# A nanobody against an AMP-binding enzyme

Our target was an AMP-binding enzyme from Enterobacterales, possibly just one domain of the protein.

Target sequence: MQIAKIYSLELENILSTYRGVREVAVIPTPSPVYGEEPVAFIVPDGQHHLTSEEILDWLKVKIARFKLPARIIFTRALPRTHNGKVSKQQLKTRLAESIITLSTEDKK

The site we will visit spans a loop around H49, the helix beginning at S52, a strand from R71 to T75, and a helix near the C-terminus. The binder was a nanobody of 114 residues, numbered sequentially rather than by an antibody scheme.

Starting binder: QVQLVESGGGLVQAEGSLRLSCLVSGDVFGDYLMGWYRQAPGKQREFVARILGGVDPLYADSVRGRFTISKDNSKKTLYLQMGSLQPEDTAVYYCRLEFLGAYWGQGTQVTVSS

Predicted complex (target, then binder):
């Protein structure tokens, strides 16, 4: 099992205990500095206000800094395979397309 | 580059209504978390309302039943319909988008006179 997968499961387990988090999936993404960095997709329970800042501040006292998710993305639902399991491949594809869109910058 | 531009603020009498708009520029207006915050002079910025995916709203207790948050994806615009306004609702209102980090608008002033 790759080191990035181990940290993803650890983050998922910890994040699932935060009040207001209904579901979470953590995927590794490429990082030019660290090789890989985690991104967390969070489904809120709809009863609590959540921000990425509050969750990151809470995590900072619980885990080492290098294990912190580089990004937190809130979504209504996690994509699933026909078997009902969360599809981390679809999350990786969605994120890669979004990063390409955001990284496009033209200065004229 | 993502930018948020609020509009619709102004002066209104108590018990009046106002609708705030937040136009999102860029290609990121979708099923992401958006919301409204407000800051009165000398106070901390406070949560007002948020919506996830255009259909899943959450409100602060102080505005529940009076304010309605909504999105129009075709216009890339987030709305806050404010009714039964009170002087305590006087503040600068900020739009927020949570997508790969937080984006904030510049704010629009709402002043409610008695």
């Amino acid at each position: 099992m790759q080191i990035a997968k181990i940290y993803s499961l650890e983050l998922e387990n910890i994040l699932s205990t935060y009040r207001g988090v209904r579901e979470v999936a953590v995927i590794p993404t490429p990082s030019p500095v660290y090789g890989e960095e985690p991104v967390a997709f969070i489904v809120p329970d709809g009863q609590h206000h959540l921000t990425s800042e509050e969750i990151l501040d809470w995590l900072k006292v619980k885990i080492a800094r290098f294990k912190l998710p580089a990004r937190i993305i809130f979504t209504r639902a996690l994509p699933r395979t026909h078997n009902g399991k969360v599809s981390k491949q679809q999350l990786k594809t969605r994120l890669a397309e979004s990063i390409i869109t955001l990284s496009t910058e033209d200065k004229k | 580059q993502v930018q948020l531009v609020e509009s619709g603020g102004g002066l209104v009498q108590a018990e009046g209504s106002l609708r705030l708009s937040c136009l999102v520029s860029g290609d990121v207006f979708g099923d992401y978390l958006m919301g409204w915050y407000r800051q009165a002079p000398g106070k901390q910025r406070e949560f007002v309302a948020r919506i996830l995916g255009g259909v899943d709203p959450l409100y602060a207790d102080s505005v529940r039943g009076r304010f309605t948050i909504s999105k129009d994806n075709s216009k890339k615009t987030l709305y806050l319909q404010m009714g039964s306004l009170q002087p305590e609702d006087t503040a600068v209102y900020y739009c927020r988008l949570e997508f790969l980090g937080a984006y904030w608008g510049q704010g629009t002033q709402v002043t409610v006179s008695s």

Nothing here was measured: every structure and binding effect is a computational prediction. Each design was built on the best one so far, the parent, and its edits were kept only if it came out ahead. Edits always name binder residues.

## CDR3 and the start of the target's S52 helix

We began with R96H, in CDR3. The starting binder had no reliable placement on the target, so the arginine had no contacts to report. Carrying R96H, the binder was predicted to bind better, and this design became the parent. The histidine rested against target T51, where a compact ring may fit more easily than a long, charged chain.

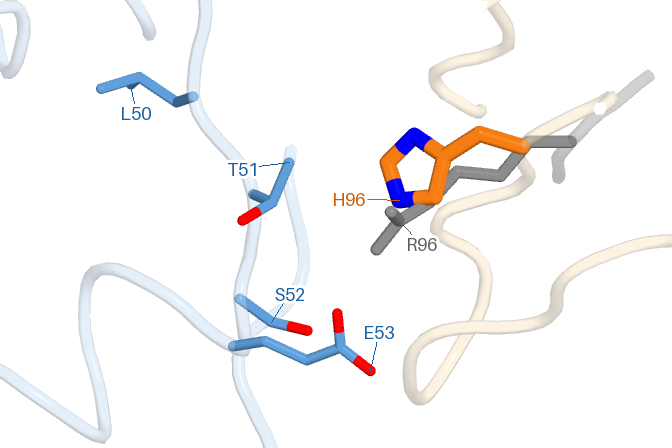
R96H near target L50, T51, S52 and E53, with the old side chain gray, the new one orange and the target blue. Dashes in these pictures mark polar contacts in a single prediction; the description keeps to bonds found in a majority of the models.

## CDR2 and its neighbors, from target Q47 to R76

Next came L52Y + L58A, both in CDR2. Binder L52 lay against target P44 and R76, and L58 against target Q47, H48 and H49. With this pair introduced, binding was predicted to weaken sharply. The complex no longer had a dependable arrangement. Crowding by tyrosine or a gap left by alanine could have been responsible.

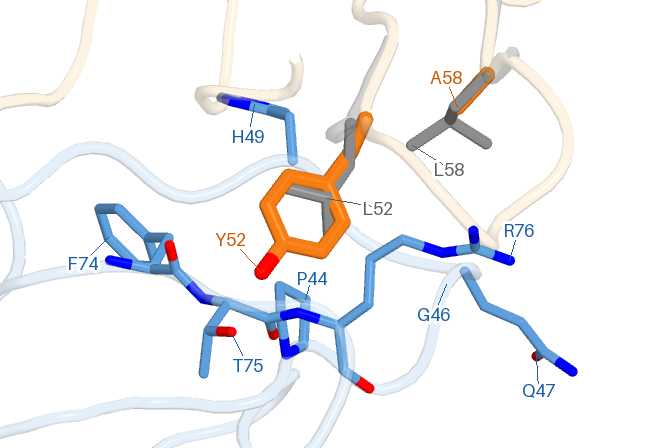
L52Y + L58A, laid onto the parent's pose, with target P44, Q47, H49 and R76.

In D31M + L100V, the aspartate in CDR1 had been hydrogen bonding to target T75 and the backbone of R76, while the leucine in CDR3 nestled among target I73, S98 and L102. Predicted affinity after these edits was greatly reduced, with no trustworthy pose. Losing hydrogen bonds and shortening a hydrophobic anchor were both plausible costs.

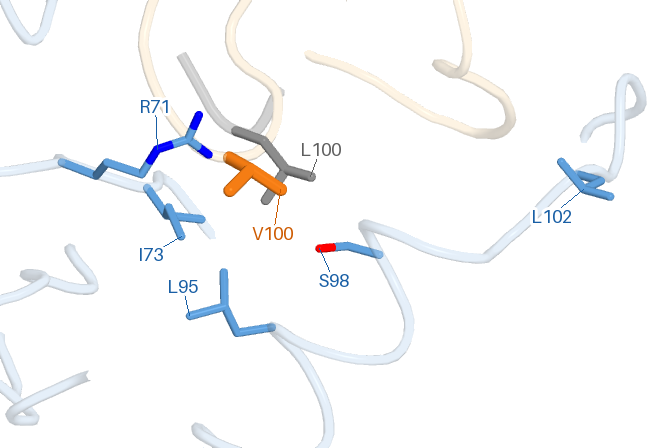
L100V beside target R71, I73, L95, S98 and L102.

L58T changed only the leucine lying along target Q47 to H49. The calculation gave much weaker binding, and the binder found no settled position. Threonine is shorter, more polar and branched near the backbone, so it probably could not cover that loop as leucine did.

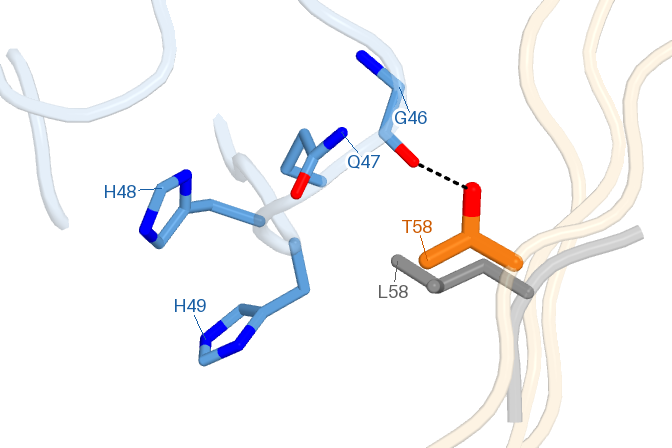
L58T beside target G46, Q47, H48 and H49.

D56E + H96R lengthened a CDR2 aspartate that formed a salt bridge with target R76, and replaced the histidine touching target T51. Carrying these edits, the binder was predicted to bind worse than the parent. Binder E56 held no lasting contact. R96 still reached target T51 and added a salt bridge to E53, but binder E98 and A102 lost packing on that same stretch. The new charge pair may have come at its neighbors' expense, though the lost bridge could also explain the drop.

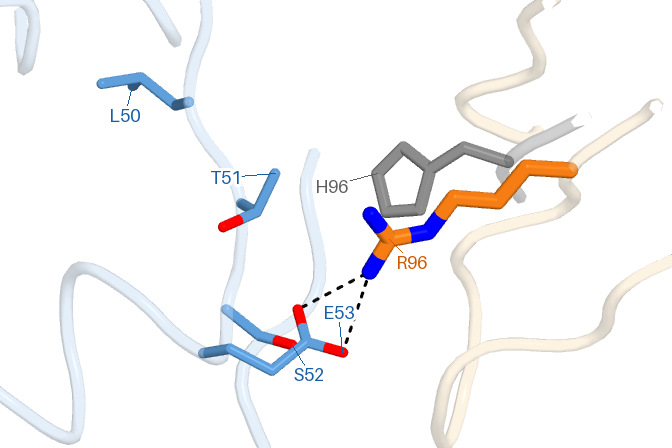
H96R near target L50, T51, S52 and E53.

L58H returned to the leucine against target Q47 to H49. With histidine introduced, binding was expected to weaken severely, and no convincing pose emerged. Since both a small polar residue and a polar ring had now failed here, leucine's nonpolar surface and shape seemed to matter.

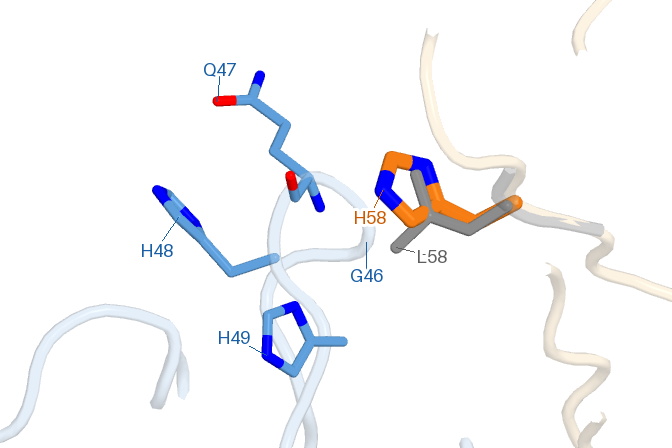
L58H beside target G46, Q47, H48 and H49.

D31S + L52G trimmed the aspartate bonded to target T75 and R76, and removed the side chain touching target P44 and R76. Modelled affinity fell steeply, and the binder's placement became uncertain. Both edits withdrew material from around target R76, which may have left too little to hold that edge.

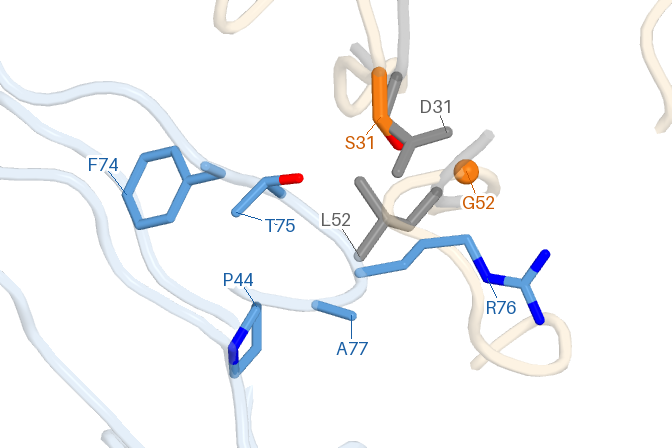
D31S + L52G, laid onto the parent's pose, with target P44, F74, T75 and R76.

## CDR1 and the target's C-terminal helix

In D27N + E98W, binder D27 sat near the like charge of target E105. Binder E98, in CDR3, lay against target T51, S52 and F74, and hydrogen bonded to both the side chain and backbone of S52. Computed for this pair was far weaker binding, without a credible pose. I suspect the tryptophan, which is bulky and cannot accept those bonds, but it was never tested alone.

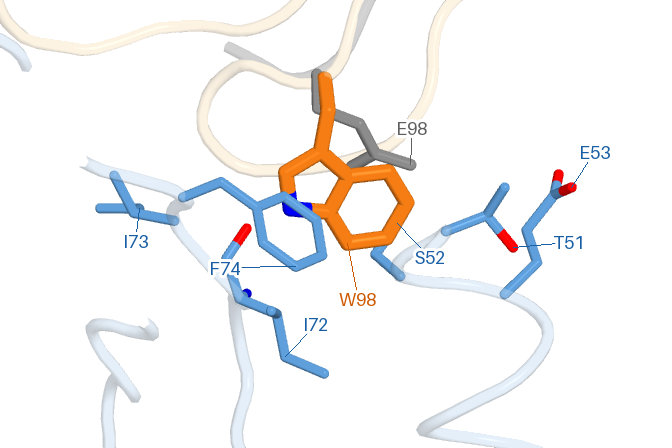
E98W, laid onto the parent's pose, with target T51, S52, E53 and F74.

D27M + G53D replaced that same aspartate near target E105, along with a CDR2 glycine that only grazed target R76. Carrying both, the binder was predicted to bind better, and it became the new parent. M27 just brushed target E105, D53 stayed marginal at target R76, and binder V28 gained contact with target T101. Easing charge repulsion might have helped in this setting, although neither edit was isolated.

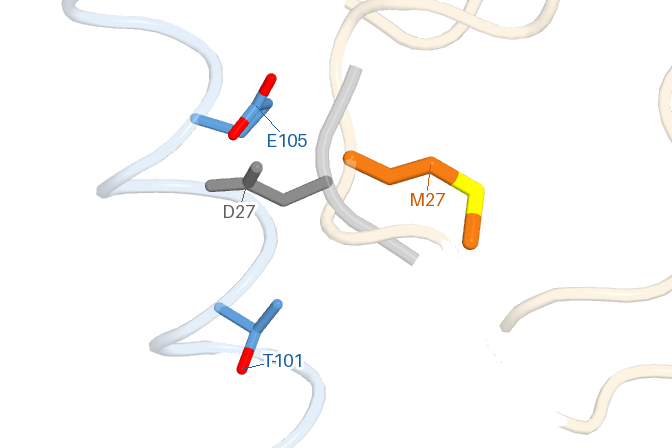
D27M near target T101 and E105.

G26M + V55L changed a CDR1 glycine that skimmed target L102, E105 and D106, and a CDR2 valine resting on target R76. With these introduced, binding was predicted to improve, so both were carried forward. M26 lay against target E105, and L55 reached target P44.

The surroundings shifted too. Binder Q1 formed a backbone hydrogen bond with target E105, V2 leaned on the same residue, and M27 reached target T104. Meanwhile, binder L52, F99 and L100 gave up contact with target R76, S98 and I99, respectively. A closer fit along the end of the helix may have outweighed those losses.

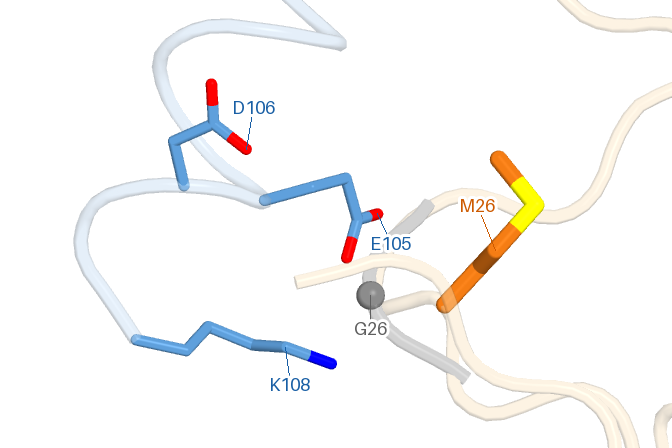
G26M beside target E105, D106 and K108.

## The center, around target S52 and F74

E98K + G101Y reversed the charge of the glutamate bonded to target S52 and enlarged a CDR3 glycine lightly touching target S52 and I72. Predicted affinity was much reduced, and no reliable complex formed. Lysine cannot accept hydrogen bonds as a carboxylate does, and tyrosine may have lacked room.

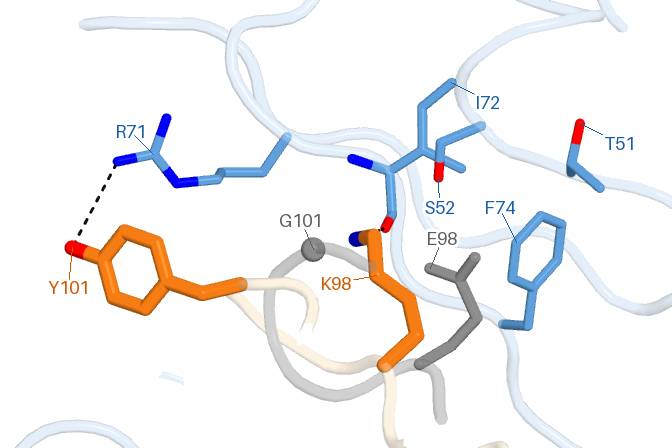
E98K + G101Y with target T51, S52, R71, I72 and F74.

E98D was subtler, keeping the charge while shortening the side chain that met target T51, S52 and F74. The computed result was much weaker binding. Aspartate retained the hydrogen bonds to target S52 and the contact with F74, but lost its packing against T51 and S52. New contacts from binder L52 to target T75 and binder F99 to target S98 did not compensate. Apparently, glutamate's reach mattered as well as its bonding.

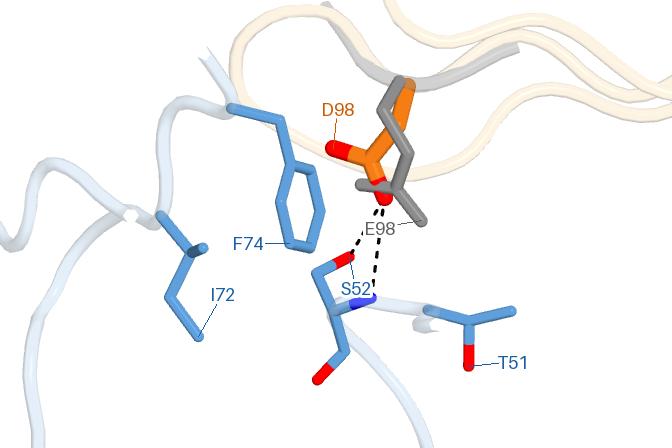
E98D beside target T51, S52, I72 and F74.

In L33F + A102E, the CDR1 leucine rested on target F74, while the CDR3 alanine touched target E53 and bonded through its backbone to target S52. Carrying this pair, the binder was predicted to bind far worse. F33 reached target P44 as well as F74. E102 bonded to the backbone of target E53 but brought like charges together, and binder V2, V28 and Y37 lost contacts. Repulsion, the larger ring, or both could have disturbed the fit.

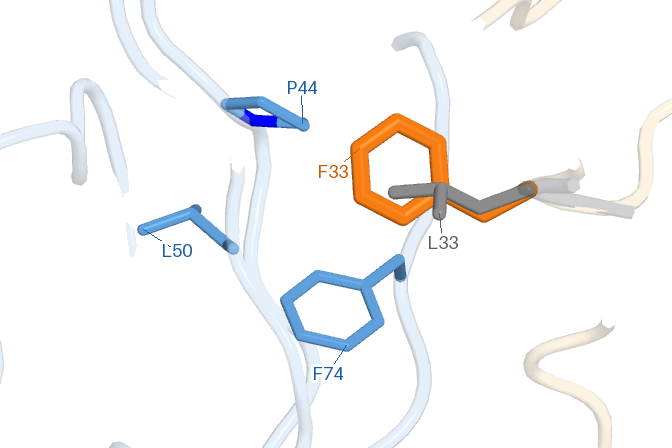
L33F beside target P44, L50 and F74.

L33Y + G101N again changed the leucine on target F74, now with the glycine near target S52 and I72. With these introduced, binding was expected to weaken. Y33 touched target P44, L50 and F74 and bonded to the backbone of L50, while N101 bonded to target R71. However, binder E98 lost its packing on target T51, and binder W104 on target E53. The added bulk may have displaced more useful contacts than it made.

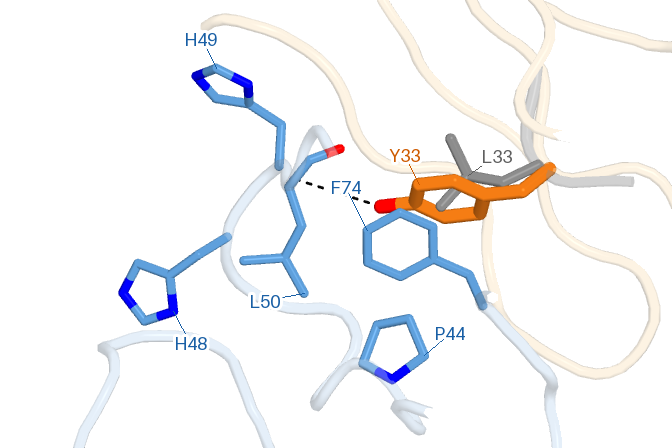
L33Y with target P44, H48, H49, L50 and F74.

## Along the helix and across the strand

In M27N + F99S, the methionine lay along target T104, E105 and K108, with a backbone bond to E105. The CDR3 phenylalanine covered target T101 and L102. Modelled affinity dropped a long way. N27 kept only its contacts with target E105, and S99 merely skirted target I72 and I73. Binder Q1, V2 and M26 also lost their hold on target E105, suggesting that the smaller, polar pair supported the helix poorly.

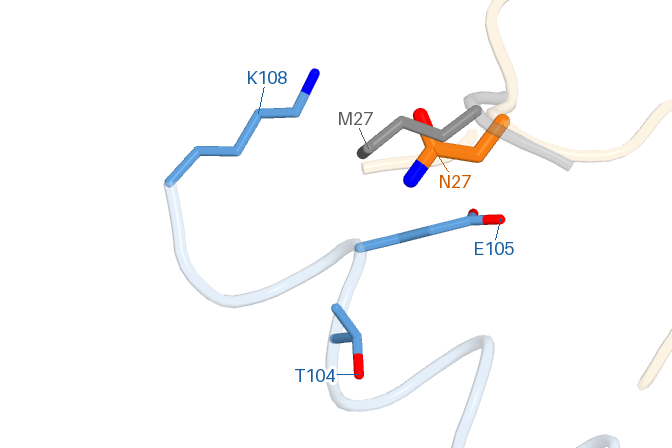
M27N beside target T104, E105 and K108.

L33A shrank the leucine on target F74, with no accompanying edit. Computed binding was far weaker. Alanine made no persistent contact, and although binder D31 engaged target I73 and T75, binder Q1, V2 and M27 lost contacts on the C-terminal helix. Leucine probably helped seat the whole loop.

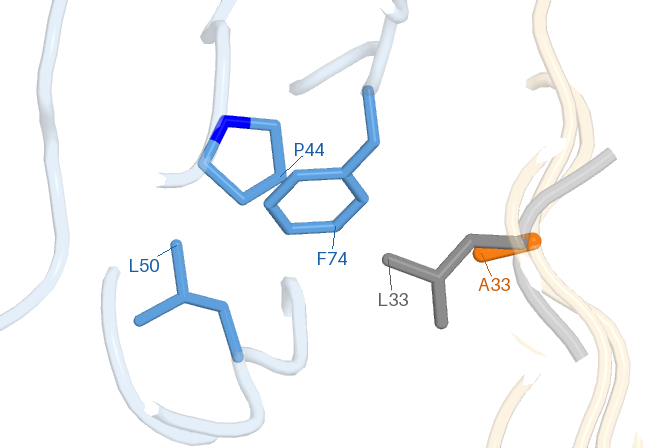
L33A near target P44, L50 and F74.

M27D + D53G restored the starting residues in place of the methionine along target T104, E105 and K108 and the aspartate at the fringe of target R76. Carrying these, the binder was predicted to bind about as well as the parent, which stayed in place. D27 kept the backbone bond to target E105 and formed a salt bridge with target K108, perhaps offsetting the nearby like charge. G53 remained peripheral. The earlier benefit of this pair of positions therefore seemed to depend on context.

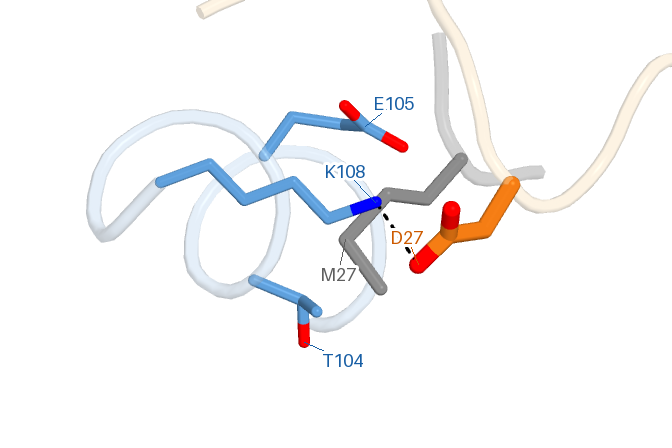
M27D beside target T104, E105 and K108.

V28I + F99D altered a CDR1 valine whose backbone bonded to target E105, and the phenylalanine over target T101 and L102. With both introduced, binding was predicted to weaken drastically, leaving no well-defined pose. Placing a charge against that largely nonpolar patch was the likelier cause, though isoleucine could have contributed.

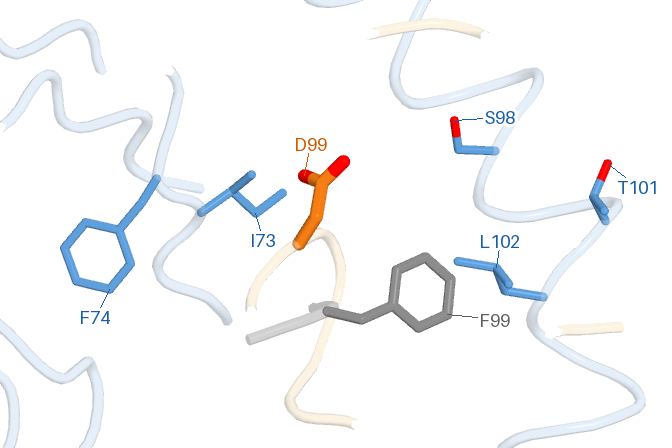
F99D with target I73, F74, S98, T101 and L102.

D31E + G101W changed an aspartate that had no stable contact in this parent, and the glycine just touching target S52 and I72. Predicted affinity was reduced. E31 formed a salt bridge with target R76, and W101 lay against target R71, but binder V2, M27 and V28 lost contacts with target T104 or E105. The gains on one side may have drawn the binder away from the helix.

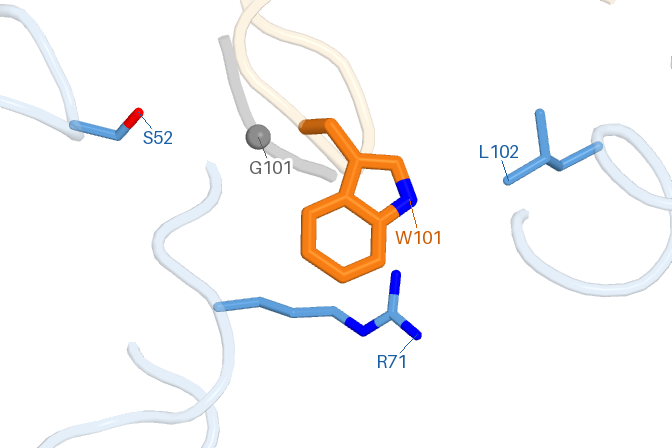
G101W near target S52, R71 and L102.

## The interface as a whole

The best design carried G26M + D27M + G53D + V55L + R96H. It had a confidently modelled interface and was predicted to bind far better than the starting nanobody.

Best binder: QVQLVESGGGLVQAEGSLRLSCLVSMMVFGDYLMGWYRQAPGKQREFVARILDGLDPLYADSVRGRFTISKDNSKKTLYLQMGSLQPEDTAVYYCHLEFLGAYWGQGTQVTVSS

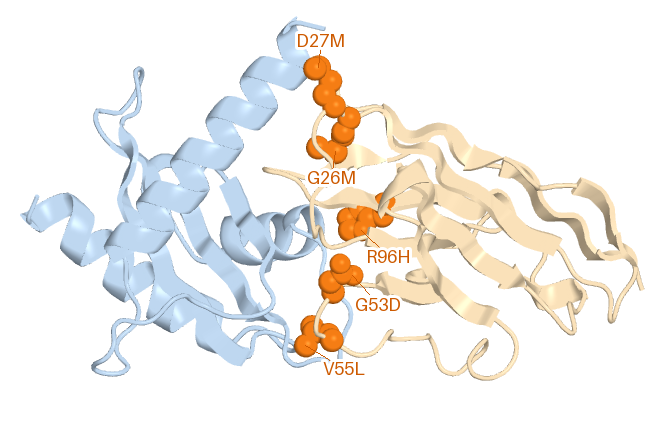
The whole complex, with the target pale blue, the binder pale orange and the side chains that differ from the start as orange spheres.

So what did this target want? The predictions favored three binder residues most clearly: L58 along target Q47 to H49, L33 on target F74, and a full-length E98 bonded to target S52. Histidine at binder position 96, against target T51, was preferred to arginine.

With less certainty, because the edits came in pairs, they favored hydrophobic F99 and L100 against the target's C-terminal helix, leucines at binder positions 52 and 55 near target P44, and small residues at binder positions 101 and 102. Binder M26 and the backbone of its neighbors held target E105, while position 27 accepted methionine or aspartate.

The changes to avoid were shrinking the nonpolar anchors or making them polar, shortening binder E98, and probably adding bulk at the center or an acid beside target E53. In these predictions, a new hydrogen bond or salt bridge was a poor trade when existing packing was lost with it.